# Substitutions in a minibinder against Leptotrichia trevisanii YoeB

The binder covers a patch of β-strand and neighbouring loops on YoeB, a putative mRNA interferase from Leptotrichia trevisanii. The surface mixes arginines, aromatic rings and aliphatic side chains. All structures and binding outcomes here are computed, not measured.

Target: MNINWNNKAWKEYVEWQSKDKKIVKKINEIIKDIQRNGNEGLNKSETLRHGLSGYWSRRITDRHRFIYKLTENEIVIIACANHYK

Starting binder (94 residues) and first lead: NNFTEKQKKAIEIMKPILKRIYEALKNEDEKAVEKAADEFIDTLEENPDLDEDFLDLMYSIAHVIEVAVQMGKWDSARLYFKDLVEYFMDYVSN

## Step 1: E34→D/D42→T/H63→F/Q70→L

Binder E34 hydrogen-bonds to target H83, D42 forms a salt bridge with target R63, and Q70 lies against target K8. Binder H63 touches target R65 and N82 and hydrogen-bonds to the A81 backbone. The modelled interaction gets weaker, and the starting design stays. D34 bonds to target Y84 instead, and L70 keeps its contact. F63 reaches target I67 and A79 but loses the backbone bond, while T42 loses the salt bridge. These polar losses may outweigh the added packing.

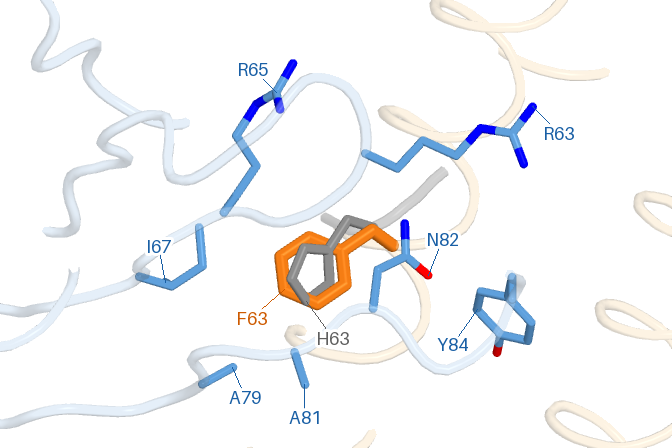
H63→F near target R65, I67, A81 and N82, with the old side chain gray, the new one orange and target residues blue. Dashes in these pictures mark polar contacts in a single prediction; only those that persist from model to model count as bonds in the text.

## Step 2: D56→E/Y59→D

In helix 3, binder D56 pairs with target R59 and R65, and Y59 rests on target D62 and R63. By the model, this variant is less likely to bind and is dropped. E56 keeps both salt bridges but approaches the like-charged target D62. D59 pairs with target R63, which loses binder I41 and D42. Repulsion and the missing ring are both plausible costs.

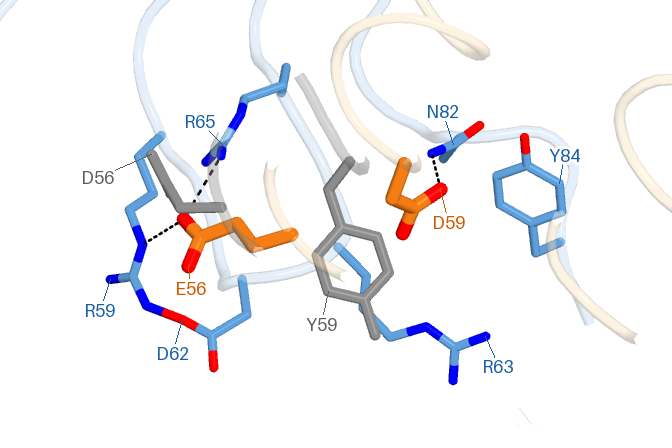
Y59→D/D56→E with target R59, D62, R63 and R65.

## Step 3: Y59→P/S76→T

Binder Y59 sits against target D62 and R63, while S76 in helix 4 bonds to the target H50 backbone and touches L52. The modelled interaction becomes much weaker, so neither substitution is kept. The binder docks differently, with P59 only grazing target H83 and Y84 and T76 lacking a steady partner. Proline may distort helix 3, though the branched threonine could also contribute.

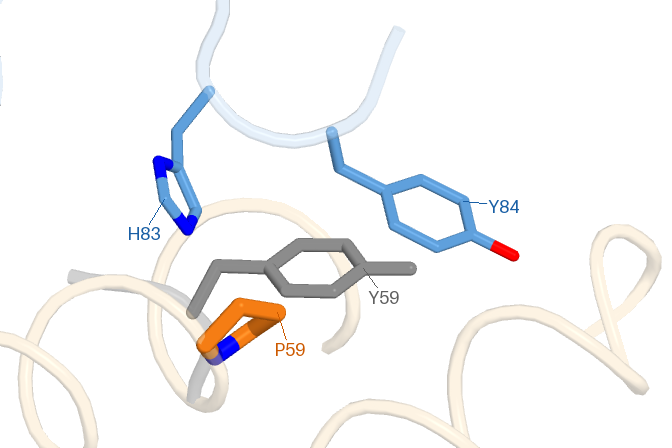
Y59→P with target H83 and Y84.

## Step 4: I41→M/E66→Q

Binder I41 in helix 2 contacts target R63, and E66 only brushes target N82 and H83. The model rates the variant far less likely to bind, and the current lead stands. No reliable binding position emerges, which these modest original contacts do not explain.

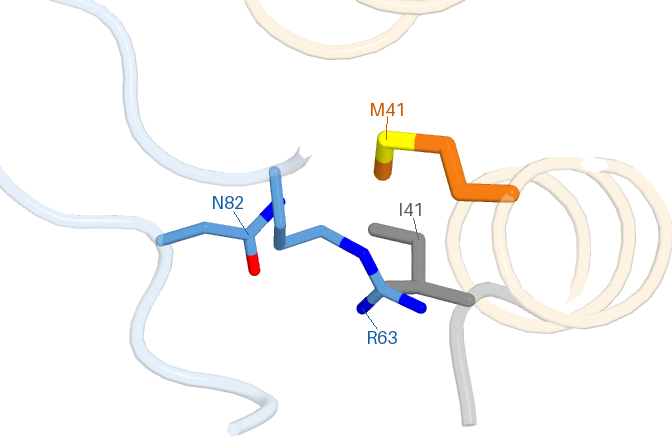
I41→M with target R63 and N82.

## Step 5: Y59→F/M71→L

Binder Y59 lies on target D62 and R63, and M71 on target Y55. The modelled interaction is essentially unchanged, and the pair is not adopted. F59 still covers target R63 and makes a backbone hydrogen bond to N82, while L71 touches target Y55 and I78. The tyrosine hydroxyl appears dispensable here.

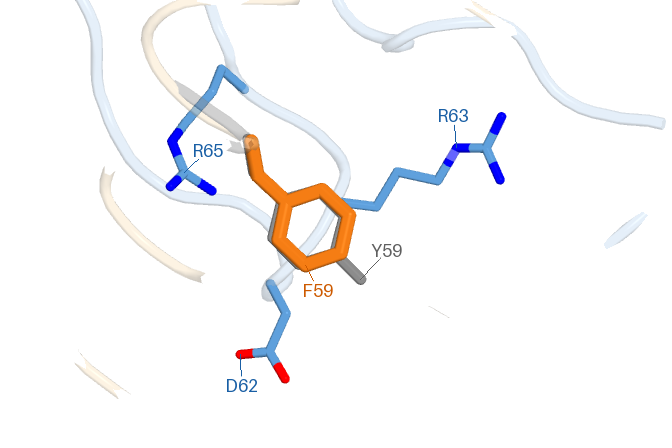
Y59→F with target D62, R63 and R65.

## Step 6: H63→Q/L79→G

Binder H63 bonds to the target A81 backbone beside R65 and N82, and L79 leans on target H50. The modelled interaction gets stronger, making this the current lead. Q63 hydrogen-bonds to the backbones of both target R65 and A81 and also touches I67. G79 bonds through its own backbone to target H50. Glutamine's amide can donate and accept at once, which may suit the exposed backbone, but either substitution could drive the gain.

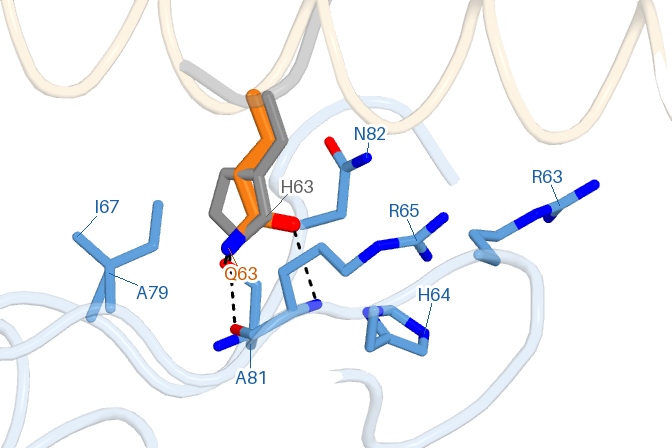
H63→Q with target R65, I67, A81 and N82.

## Step 7: Y59→I/A68→L

Binder Y59 now hydrogen-bonds to target R63 and N82, while A68 scarcely reaches target L52. Binding becomes far less likely by the model, and both substitutions are discarded. The binder shifts: L68 meets target Y55, I59 has no stable contact, and binder Q63 loses its bond to target R65. The lost ring or the extra bulk at 68 may displace helix 3.

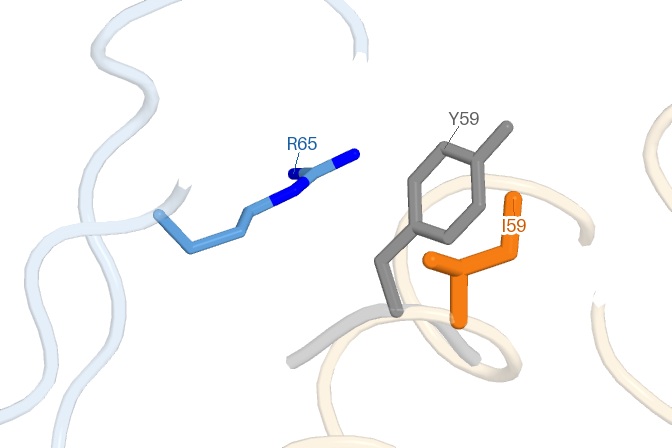
Y59→I with target R65.

## Step 8: S60→G/Q63→P

Binder S60 contacts target R65, and Q63 holds its two bonds to the target backbone. The modelled interaction strengthens, and both substitutions enter the current lead. G60 hardly touches target R65, and P63 rests on target R65 and N82 without hydrogen bonds. Binder V67 gains target I78, and D56 moves clear of target D62. The local contacts do not readily explain the improvement, particularly as both new residues usually destabilize helices.

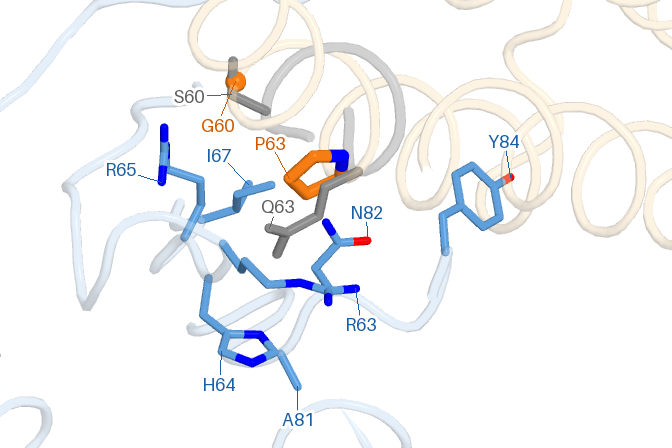
Q63→P/S60→G with target R65, I67, A81 and N82.

## Step 9: V64→Y/S76→H

Binder V64 sits against target L48, and S76 bonds to the target H50 backbone beside L52. This variant is much less likely to bind, by the model, and is set aside. The complex has no dependable predicted arrangement. Both replacements put rings where small side chains were, so crowding against this target loop is a reasonable inference.

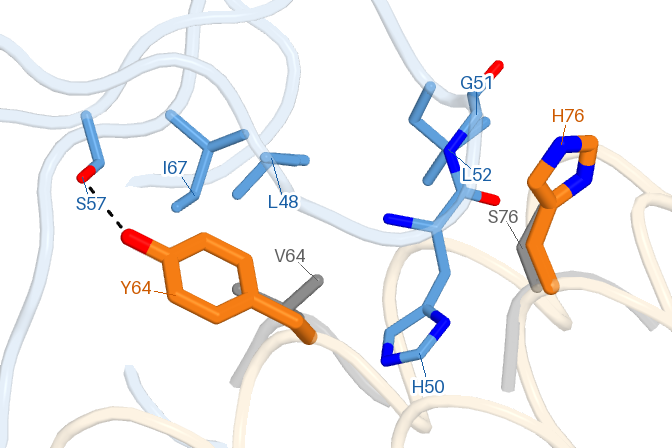
S76→H/V64→Y with target L48, H50, G51 and L52.

## Step 10: E34→L/E66→M

In the current lead, both glutamates touch target Y84, and E66 also contacts target H83 and bonds to its backbone. The result is a stronger modelled interaction, and the pair is carried forward. L34 lies on target Y84 and M66 on H83. Binder K35 and D38 also gain contacts with Y84, and D38 pairs with target R63. Nonpolar side chains probably cover these rings at a lower desolvation cost than carboxylates.

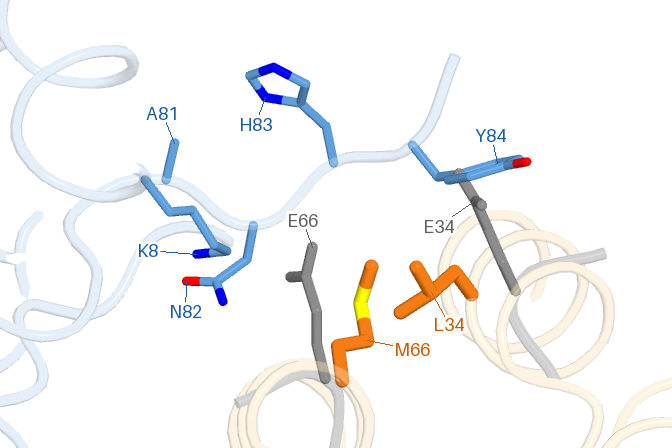
E66→M/E34→L with target N82, H83 and Y84.

## Step 11: P63→Q/M71→F

Binder P63 contacts target R65 and N82, and M71 contacts target Y55 and I78. The modelled interaction weakens sharply, leaving the current lead in place. The binder cannot be positioned with confidence. Because glutamine at 63 was accommodated earlier, the rigid phenylalanine at 71 is the likelier cause.

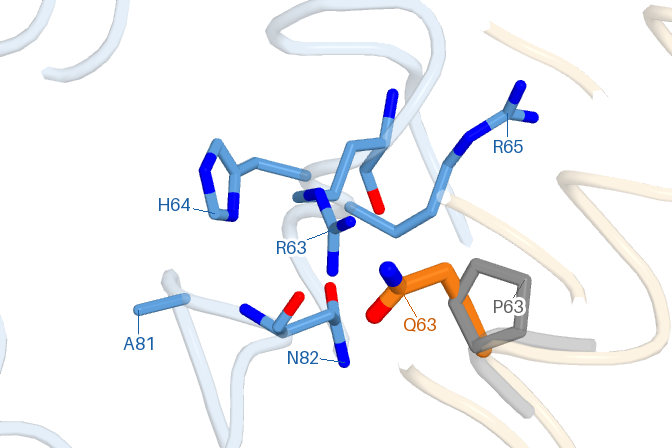
P63→Q with target R65, A81 and N82.

## Step 12: K31→E/I41→S/Y59→H/P63→Q

Binder K31 grazes target Y84, and I41 touches target R63. Binder Y59 contacts target D62 and R65, and P63 rests on target R65 and N82. By the model, the variant is more likely to bind, and it becomes the current lead. E31 hydrogen-bonds to target Y84 and S41 to N82, while H59 lies on target D62 and R63. Q63 restores its two backbone bonds, and binder D56 regains salt bridges with target R59 and R65. The fuller polar network probably helps, though no single substitution can be credited.

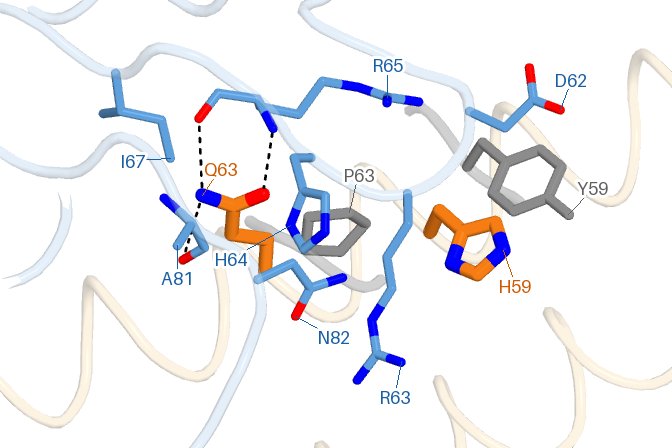
P63→Q/Y59→H with target D62, R63, R65, A81 and N82.

## Step 13: E31→L/S41→N/V67→L/Y80→F

Binder E31 and S41 bond to target Y84 and N82, respectively, and V67 touches target I67. Binder Y80 lies on target R49 and H50 and bonds to the R49 backbone. The modelled interaction is far weaker, and none of the four is retained. No trustworthy complex is predicted. Removing hydrogen-bonding groups at 31 and 80 while enlarging 41 and 67 could spoil the fit in several places.

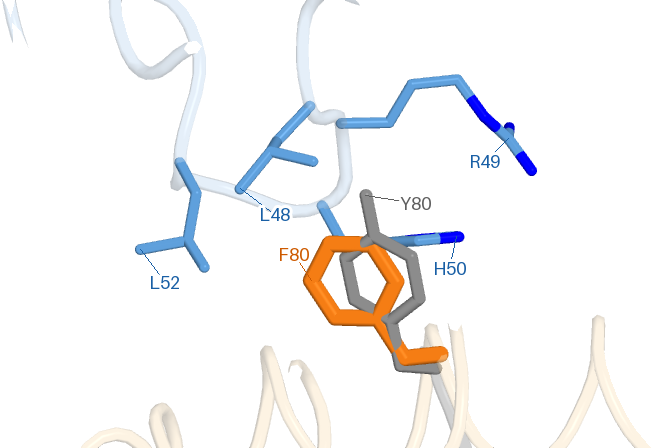
Y80→F with target L48, R49, H50 and L52.

## Step 14: L34→F/Q63→R

Binder L34 covers target Y84, and Q63 links the target R65 and A81 backbones. The model makes binding much less likely, so the current lead remains. F34 still touches Y84, but binder K35 and D38 no longer pack there. The new arginine pairs with target E12 and keeps the A81 bond, yet loses the R65 bond. Added bulk, or positive charge beside target R65, may be responsible.

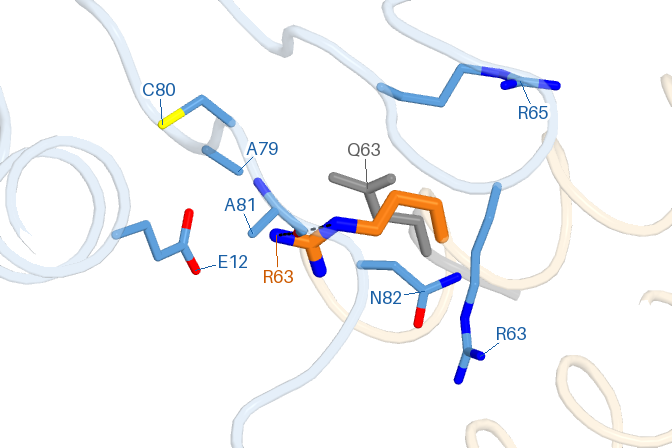
Q63→R with target E12, R65, A81 and N82.

## Step 15: E45→H/G60→S

Binder E45 forms a salt bridge with target R63, and G60 only skims target R65. The modelled interaction holds about level, and the substitutions are not taken up. H45 and S60 make only marginal contact with those same arginines. The lost salt bridge may be redundant, since binder D38 and D42 also pair with target R63 in the current lead.

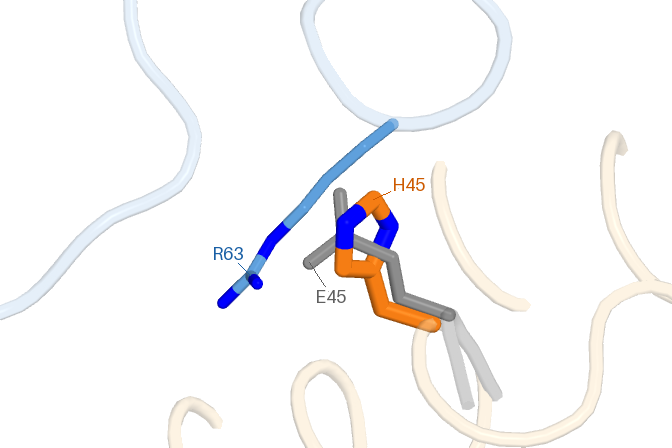
E45→H with target R63.

## Step 16: S41→I/H59→D

Binder S41 hydrogen-bonds to target N82, and H59 lies against target D62 and R63 with a backbone bond to N82. A much weaker modelled interaction follows, and the variant is dropped. I41 cannot keep the serine's bond. D59 pairs with target R63, while binder D38 loses its own salt bridge there. As in step 2, aspartate seems a poor replacement for a ring, although I41 may share the cost.

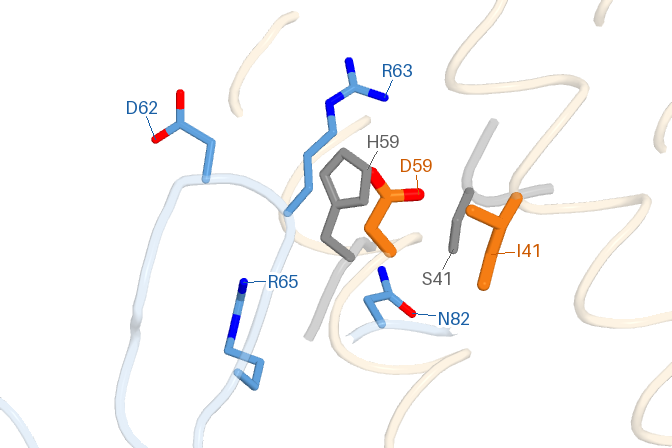
H59→D/S41→I with target D62, R63 and N82.

## The final design

The best design comes from step 12 and carries K31→E/E34→L/I41→S/Y59→H/S60→G/H63→Q/E66→M/L79→G. Its interface is confidently predicted, and the modelled interaction is far stronger than at the start.

Final binder: NNFTEKQKKAIEIMKPILKRIYEALKNEDEEAVLKAADEFSDTLEENPDLDEDFLDLMHGIAQVIMVAVQMGKWDSARGYFKDLVEYFMDYVSN

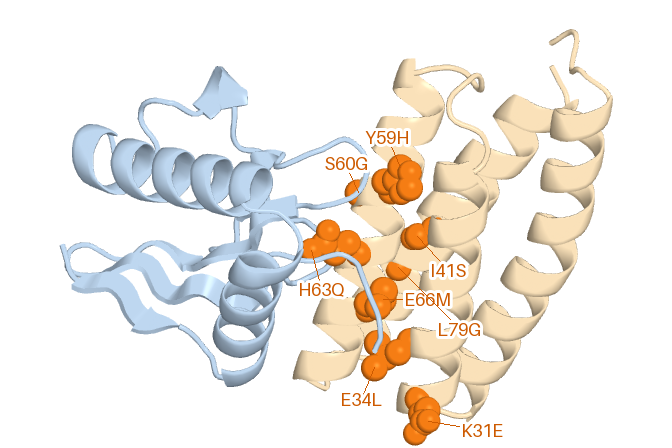
The final complex, with the target pale blue, the binder pale orange and side chains that differ from the start as orange spheres.

## What this target wants

The predictions favor acidic binder residues facing the target's arginines: D56 for R59 and R65, D38 and D42 for R63, and D83 for R49. They favor a ring at binder position 59, beside target D62 and R63. At binder position 63, glutamine bonds to the target backbone, although proline also appears in improved designs. Binder E31, L34 and M66 surround target Y84, and the small polar S41 bonds to target N82.

Across the rest of the site, the favored design keeps moderate hydrophobic side chains at binder 64, 67 and 71. Binder S76, G79 and Y80 hydrogen-bond to the target loop containing R49 and H50.

The predictions disfavor variants with aspartate, proline or isoleucine at binder 59, phenylalanine or arginine at 63, or added bulk at 64, 67, 68, 71 or 76. Every substitution was tested alongside others, so these preferences remain inferences.